# Nanobody Recognition of a HIRAN Domain-Containing Protein

The target was a HIRAN domain-containing protein from Massilia, and the sequence used may represent just one domain of it. The binding site combined helical and strand residues with several loops, offering a mixture of aromatic, charged and backbone groups.

Target sequence: MRDEVPKISGPGYYRINVAGESFYRDSLIRICGPRREDGVNIETYAELVLQDDNPYDKFAVQVWIDGHQVGHLPRESARAFRRIVRYGQLSQHERFKCAAVIRGGWDRGAGDHGDYGVRLDLPQDDD

The starting binder was a 122-residue nanobody (VHH): DVQLVESGGGSVQAGGSLRLSCAASGRTLSDYIMAWFRQAPGKEREFVVAIFWEFGLTSYADSVKGRFTISVDNAKDTVYLQMNSLKPEDTAVYYCAARRSSFSSSGDYVYWGLGTQVTVSS

In silico complex, binder last:
Amino acid sequence: MRDEVPKISGPGYYRINVAGESFYRDSLIRICGPRREDGVNIETYAELVLQDDNPYDKFAVQVWIDGHQVGHLPRESARAFRRIVRYGQLSQHERFKCAAVIRGGWDRGAGDHGDYGVRLDLPQDDD
Amino acid sequence: DVQLVESGGGSVQAGGSLRLSCAASGRTLSDYIMAWFRQAPGKEREFVVAIFWEFGLTSYADSVKGRFTISVDNAKDTVYLQMNSLKPEDTAVYYCAARRSSFSSSGDYVYWGLGTQVTVSS
Repeated sequence: MRDEVPKISGPGYYRINVAGESFYRDSLIRICGPRREDGVNIETYAELVLQDDNPYDKFAVQVWIDGHQVGHLPRESARAFRRIVRYGQLSQHERFKCAAVIRGGWDRGAGDHGDYGVRLDLPQDDD
Repeated sequence: DVQLVESGGGSVQAGGSLRLSCAASGRTLSDYIMAWFRQAPGKEREFVVAIFWEFGLTSYADSVKGRFTISVDNAKDTVYLQMNSLKPEDTAVYYCAARRSSFSSSGDYVYWGLGTQVTVSS
């Protein structure tokens, strides 16, 4: 029996920034390799994992790529995502999939370098 | 804007303890990474510890692991640095800093306190 997680799709613009990537730098180096002069632009998929037992935020949503945690959804994005899960009648699921892109990771010398960043394609609330 | 005010610095003998505080104001800090940096005379400012406010994630410089503990108090919008087993090498001005938690091209801390002096005598 195939084990599939629901895919959640946004409008295709990768507008959601993952938060806290700097705490998972080793994971991102494992996924992407060492920094390069031009950085990276890697299209992939992320797993979103509901972390109901987080001692600091019971609505936390972890972000995982290739079996490594790379950050969390920002606070407001996590709450919006949980509303999508609830109103979409997906509450039986603890894990979800979405399109992701990894960018950054450049090193041009003389202190011109940047960390890897992860952006996700998820629905957002209207403003 | 975020405003950061440090307190709790002072003089202590080696082996002693101090607790620094960083009171934050101006907006909700759930989206922020808070950090302590320090700068000894004649040296470059160095990273000590960071905490992601919303999730309590921490990252310590190797030189302070096991001796320093960072924490937050949401009710008071305050970050604490408990410094135990202090060494003369810990003597520095300690700065509280903040940045947004989402990646940016620079990754730089943009909000800084004025610092508080910690002096550890042998």

All structures and binding effects were predicted from modelled interfaces, not measured. Residues are numbered sequentially along each chain, not by an antibody scheme. Every mutation was made in the binder, on the current lead, meaning the best design up to that point.

## Target Phe23 and the CDR3 contacts

The first design carried Ser59→Phe in CDR2, and the takeaway was a sharp deterioration in predicted binding. Ser59 had rested against target Phe23, which was also contacted by binder Ile33, Ala50, Phe52 and Leu57. The variant could not be placed reliably on the target. A second ring might seem a natural partner for Phe23, but there was probably no room for it, and the starting design remained the lead.

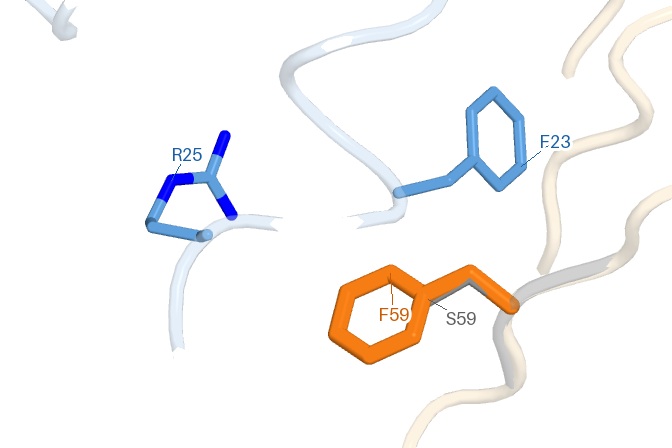
Ser59→Phe, laid onto the earlier pose near target Phe23 and Arg25, with the old side chain gray, the new one orange and target residues blue. The close-ups each come from a single predicted structure, whose polar contacts are dashed; only those that persist from model to model count as bonds in the text.

With Ile33→His in CDR1 and Ser105→Gln in CDR3, the binder was predicted to engage the target far less readily. Ile33 had provided a hydrophobic surface for target Phe23, while Ser105 only grazed target Trp106. No dependable binding mode emerged. A polar imidazole may have suited Phe23 poorly, although the two effects could not be separated. Neither mutation was kept.

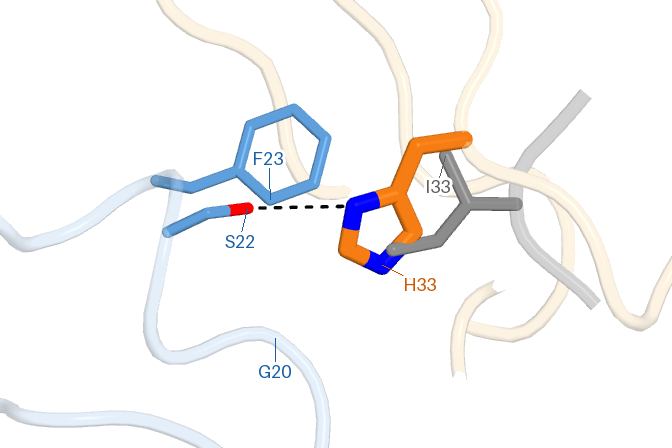
Ile33→His near target Gly20, Ser22 and Phe23.

A design carrying Ser101→Asp and Phe103→Arg in CDR3 was expected to bind about as tightly as the current lead. Ser101 had formed a main-chain hydrogen bond with target Gly20. Asp101 also bonded to that backbone and contacted target Ala19, but lay close to the like charge of target Glu21. Phe103 had covered target Asp115, Tyr116 and Gly117, whereas the new arginine retained only Gly117 and approached target Arg119. Elsewhere, binder Glu54 gained a hydrogen bond to the backbone of target Arg75. Gains and losses apparently balanced, and the lead was unchanged.

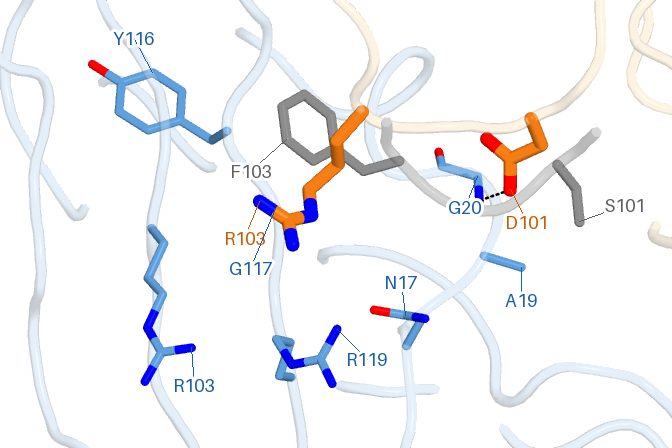
Ser101→Asp and Phe103→Arg near target Ala19, Gly20, Tyr116, Gly117 and Arg119.

For Arg99→Ser in CDR3, the takeaway was that predicted binding deteriorated. Arg99 had only brushed target Ser22, and the variant gave no trustworthy pose, so the contacts did not explain the loss. Arg99 was retained.

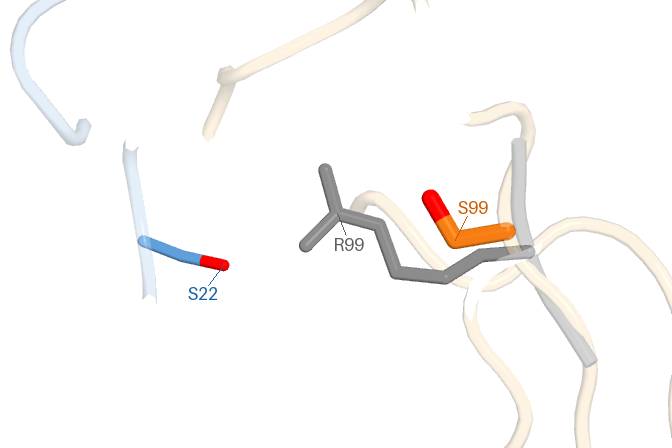
Arg99→Ser beside target Ser22.

## Target Arg75 and the CDR2 aromatics

With Ser30→His in CDR1 and Glu54→Asp in CDR2, the binder was predicted to bind the target more readily. Ser30 had scarcely reached target Arg75, whereas His30 lay against it and formed a hydrogen bond. Glu54 had made a salt bridge with Arg75, but also pressed against the negatively charged target Asp57. The shorter Asp54 touched both only lightly. Relief of this repulsion, the new histidine contact, or both may have outweighed the lost salt bridge. This design became the current lead.

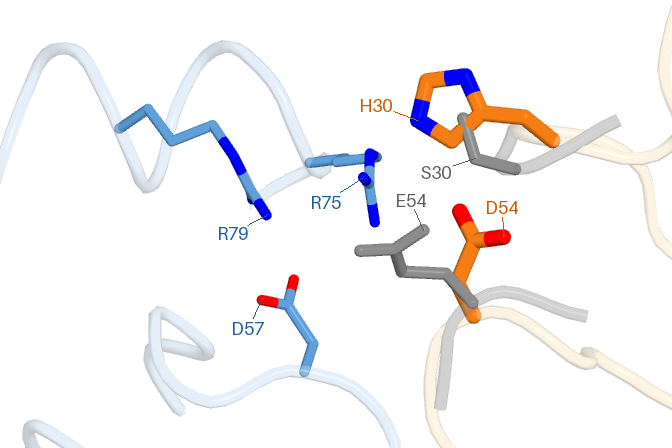
Ser30→His and Glu54→Asp near target Asp57, Arg75 and Arg79.

With Phe52→Val in CDR2, the binder was expected to bind much less tightly. The phenylalanine ring had spanned target Ala19, Gly20 and Phe23, and without it no convincing complex was obtained. Glycine leaves the backbone exposed to a flat ring, and valine, although hydrophobic, was probably too short to cover the same surface. Phe52 stayed.

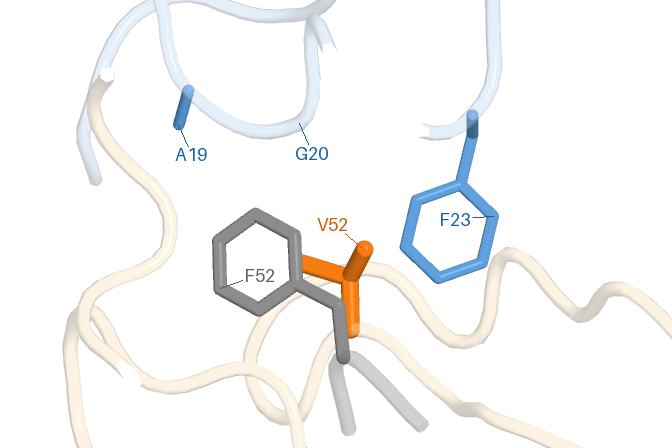
Phe52→Val near target Ala19, Gly20 and Phe23.

The next design paired Ile51→Val with Phe55→Tyr in CDR2, and predicted binding declined. Position 51 made only glancing contact with target Phe23 in either form. Phe55 had rested on target Asp57, Ala60 and His72. Tyr55 lost the Asp57 contact but hydrogen-bonded to the backbone of target Leu73, while binder Asp31 gained contacts with target Pro74 and Arg75. Added hydrogen bonds thus did not ensure a better design, though the decline could not be assigned to either mutation. Both were dropped.

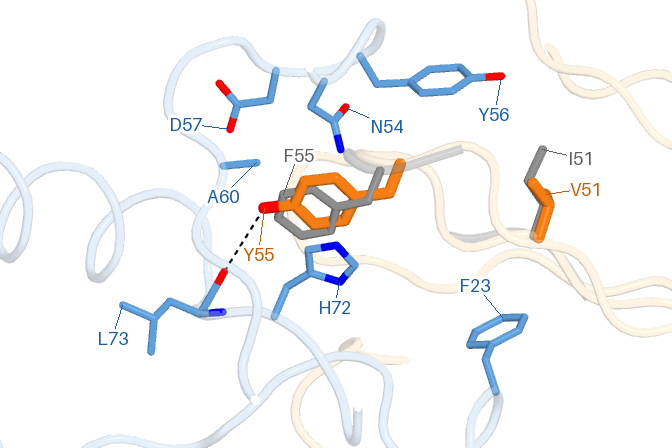
Ile51→Val and Phe55→Tyr with target Phe23, Asp57, Ala60, His72 and Leu73.

## CDR2 along target Tyr24 and Tyr56

With Leu57→Ser, the binder was predicted to engage the target more readily. Leu57 had leaned on target Phe23 and Tyr24, whereas serine kept the Phe23 contact and hydrogen-bonded to Tyr24. The effects spread along the loop: binder Phe55 gained a backbone hydrogen bond to target Asn54 and contact with target Arg75, and framework Val72 met target Tyr56. Binder Ser102 lost contact with target Asn17. Removing the bulky hydrophobic group seemed to let CDR2 settle more fully against the target, and this design became the current lead.

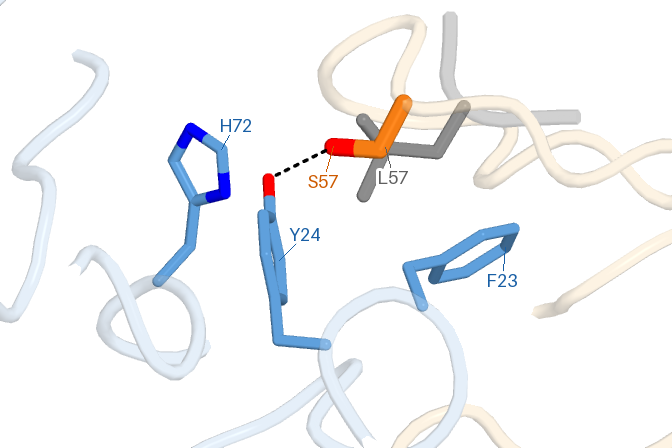
Leu57→Ser near target Phe23, Tyr24 and His72.

A design carrying Ile51→Val and Asp54→Gly was expected to bind far less tightly. In the current lead, Ile51 had come to rest on target Tyr56 and Asp54 on target Arg75, and both contacts disappeared. So did those just gained by binder Phe55 and Val72. New hydrogen bonds from binder His30 to target Asp57, and from binder Asp31 to the Arg75 backbone, evidently did not compensate. The loop appeared to have shifted, perhaps aided by the flexibility of glycine, and the design was set aside.

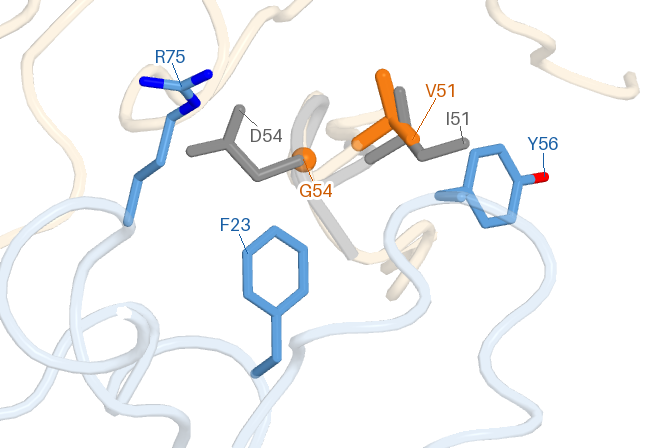
Ile51→Val and Asp54→Gly with target Phe23, Tyr56 and Arg75.

The takeaway for Ile33→Gly with Phe52→Leu was a large fall in predicted binding. Both original side chains had contacted target Phe23, and the model found no reliable placement for the variant. Glycine removed one side chain entirely, while leucine lacked the flat face that had covered target Ala19 and Gly20. The result agreed with the earlier mutations at these positions without apportioning the loss, and the lead stood.

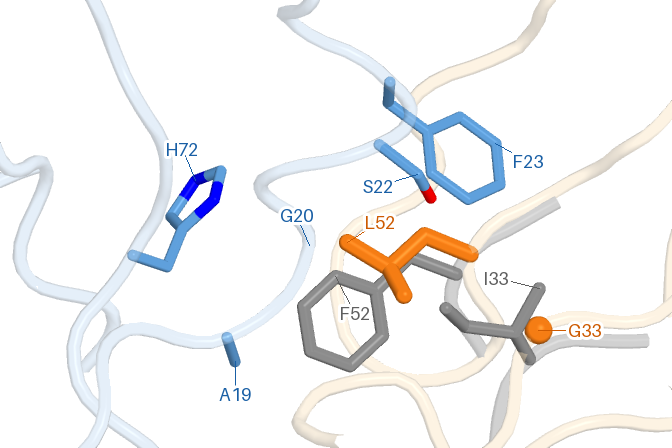
Ile33→Gly and Phe52→Leu near target Ala19, Gly20 and Phe23.

With Ile51→Val alone, the binder was predicted to bind the target less readily. Valine is only one carbon smaller, yet it lost the contact with target Tyr56 and merely skimmed target Phe23, suggesting that the reach of isoleucine mattered. The decline was smaller than when Asp54→Gly accompanied it, implying that the glycine had added a cost in that pair. Ile51 was retained.

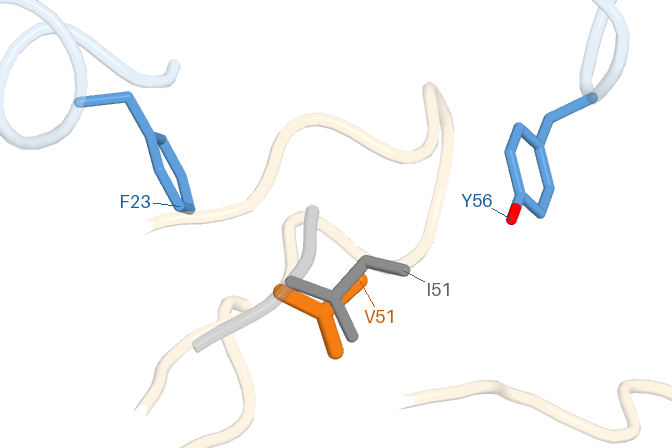
Ile51→Val with target Phe23 and Tyr56.

With Ser57→Gln, the binder was expected to bind about as tightly as before. Glutamine preserved the contact with target Phe23 and the hydrogen bond to target Tyr24, and also lay against Tyr24. Length alone was therefore unlikely to have been the drawback of leucine, since a long, flexible polar side chain was tolerated. The current lead kept Ser57.

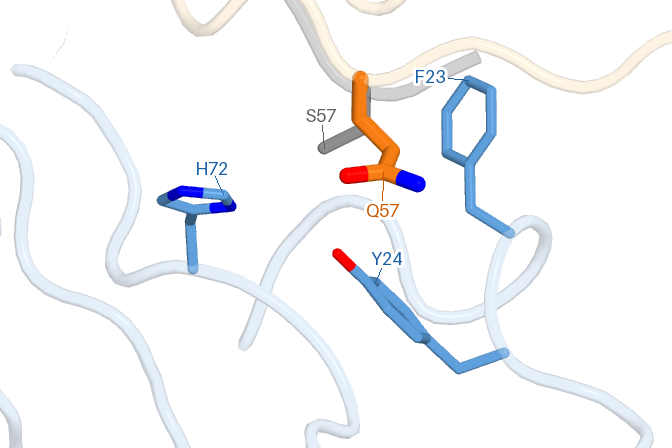
Ser57→Gln near target Phe23, Tyr24 and His72.

For Ser57→Thr combined with Thr58→Val, predicted binding improved. Thr57 stayed against target Phe23 but gave up the hydrogen bond to target Tyr24, so that bond was dispensable here. Position 58 remained at the fringe of Phe23 before and after. These contacts did not account for the gain, although β-branched residues favor extended backbones and the pair may have steadied the strand. Both mutations were carried into the new lead.

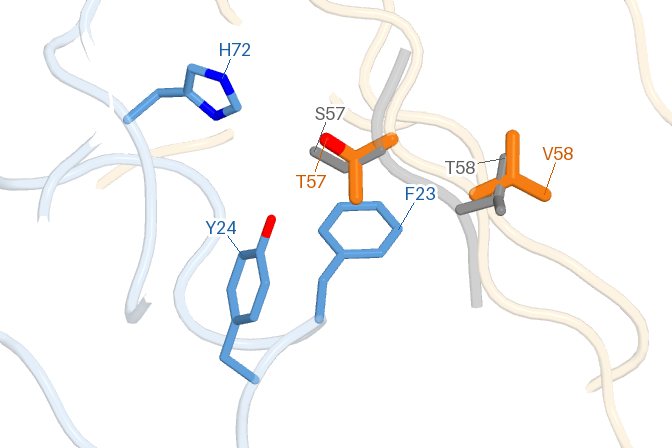
Ser57→Thr and Thr58→Val near target Phe23, Tyr24 and His72.

With Asp54→Glu and Thr57→Leu, both returns to starting residues, the binder was predicted to engage the target much less readily. Glu54 recovered its salt bridge with target Arg75, along with its unfavorable approach to target Asp57. Leu57 again contacted target Tyr24 as well as Phe23. Meanwhile, binder Phe55 lost its backbone hydrogen bond to target Asn54 and its Arg75 contact, both of which had first appeared when leucine was removed. The restored contacts apparently came at the expense of the overall fit of the loop, and neither reversion was kept.

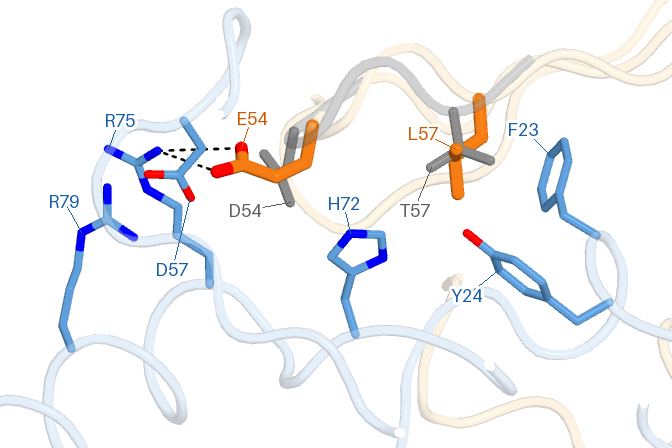
Asp54→Glu and Thr57→Leu with target Phe23, Tyr24, Asp57 and Arg75.

## The Asp115 loop and the His72–Arg75 segment

A design carrying Asp54→Met and Arg99→Lys was expected to bind much less tightly. Asp54 had lain against target Arg75, and Arg99 by now formed a salt bridge with target Asp115, despite sitting near target Arg25. No credible pose was obtained. Methionine placed a long nonpolar chain in a charged region, while lysine kept the charge but lacked the broad hydrogen-bonding group of arginine. Either could have been responsible, and the lead was unchanged.

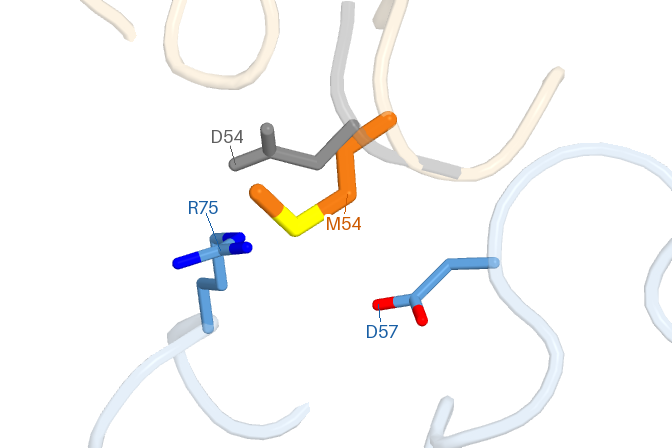
Asp54→Met near target Asp57 and Arg75.

For Ser105→Asp with Gly107→Trp in CDR3, predicted binding held roughly steady. Ser105 had contacted target Trp106 and made a main-chain hydrogen bond with target Asp115, whereas Asp105 had no persistent partner. Gly107 had hardly touched Asp115, but Trp107 spread across target Gly114 to Gly117. Binder Ser102 also gained a hydrogen bond to the backbone of target Val18. One set of contacts seemed to have replaced another, and the design was not adopted.

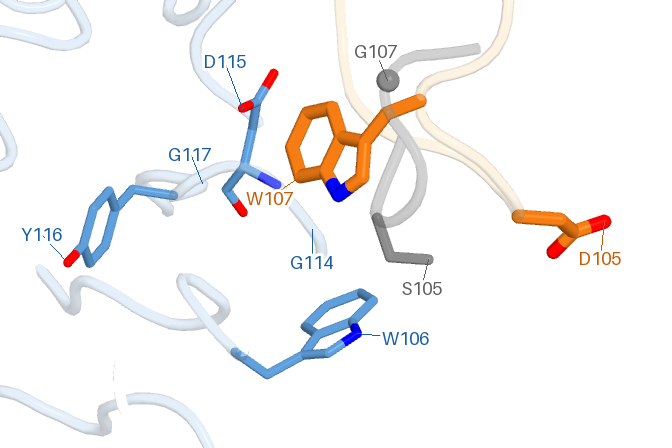
Ser105→Asp and Gly107→Trp near target Trp106 and the Gly114–Gly117 segment.

With Asp31→Tyr in CDR1 and Phe55→Trp in CDR2, the binder was predicted to bind the target far less readily. Asp31 had only skirted target Pro74 and Arg75, while Phe55 was lodged among target Asp57, Ala60, His72 and Arg75. The variant could not be positioned with confidence. One or both larger rings may have overfilled this region, and neither was kept.

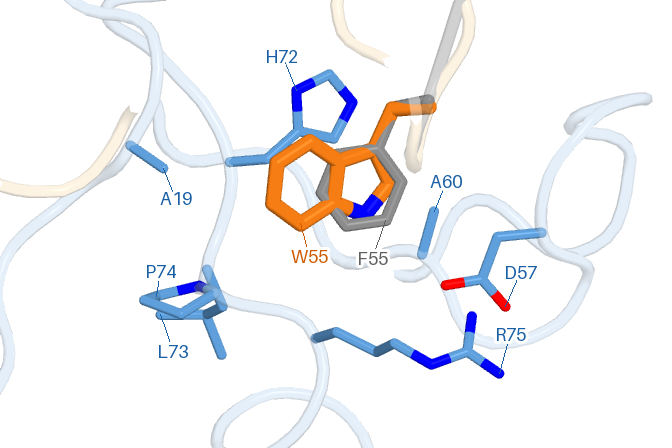
Phe55→Trp among target Asp57, Ala60, His72, Leu73 and Arg75.

## Requirements of the interface

The best design overall carried Ser30→His, Glu54→Asp, Leu57→Thr and Thr58→Val. Its interface was modelled with confidence, and its predicted binding was far better than that of the starting nanobody.

Final sequence: DVQLVESGGGSVQAGGSLRLSCAASGRTLHDYIMAWFRQAPGKEREFVVAIFWDFGTVSYADSVKGRFTISVDNAKDTVYLQMNSLKPEDTAVYYCAARRSSFSSSGDYVYWGLGTQVTVSS

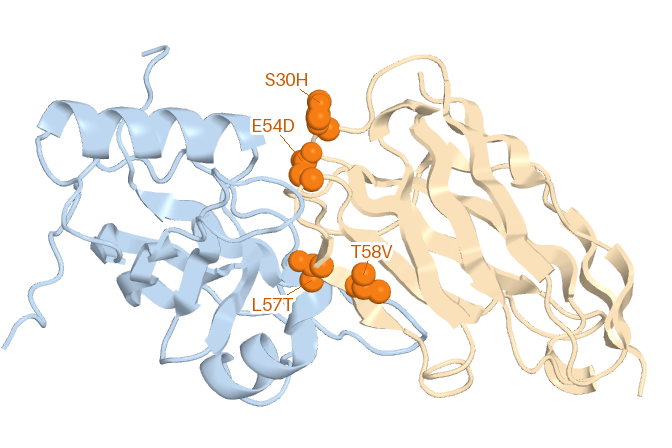
The final complex, with the target pale blue, the binder pale orange and side chains that differ from the start shown as orange spheres.

The predictions favored a close-fitting surface around target Phe23, formed by binder Ile33, Ala50, Phe52, Thr57 and Ser59. The clearest preferences, each supported by a single mutation, were for the aromatic ring at 52 over valine, a small residue at 59 over phenylalanine, and a polar residue at 57 over leucine. Thr57 fared best, tested together with Val58. Isoleucine was preferred to valine at 51, although it was not among the main contacts of the final model.

Around target Arg75, the predictions favored binder His30 with the short Asp54, and Phe55 lying against target Ala60 and His72. Designs with glutamate, glycine or methionine at 54, a larger ring at 55, or histidine or glycine at 33 fared worse, though each comparison involved another mutation. In CDR3, the favored design kept Arg99 paired with target Asp115, and backbone hydrogen bonds from Ser101 and Ser105 to target Gly20 and Asp115. Positions 101, 103, 105 and 107 tolerated the paired changes tried, without predicted benefit.

Overall, the predictions argued against thinning the hydrophobic cover of target Phe23, crowding it with a new ring, or gaining a salt bridge to target Arg75 at the price of approaching target Asp57.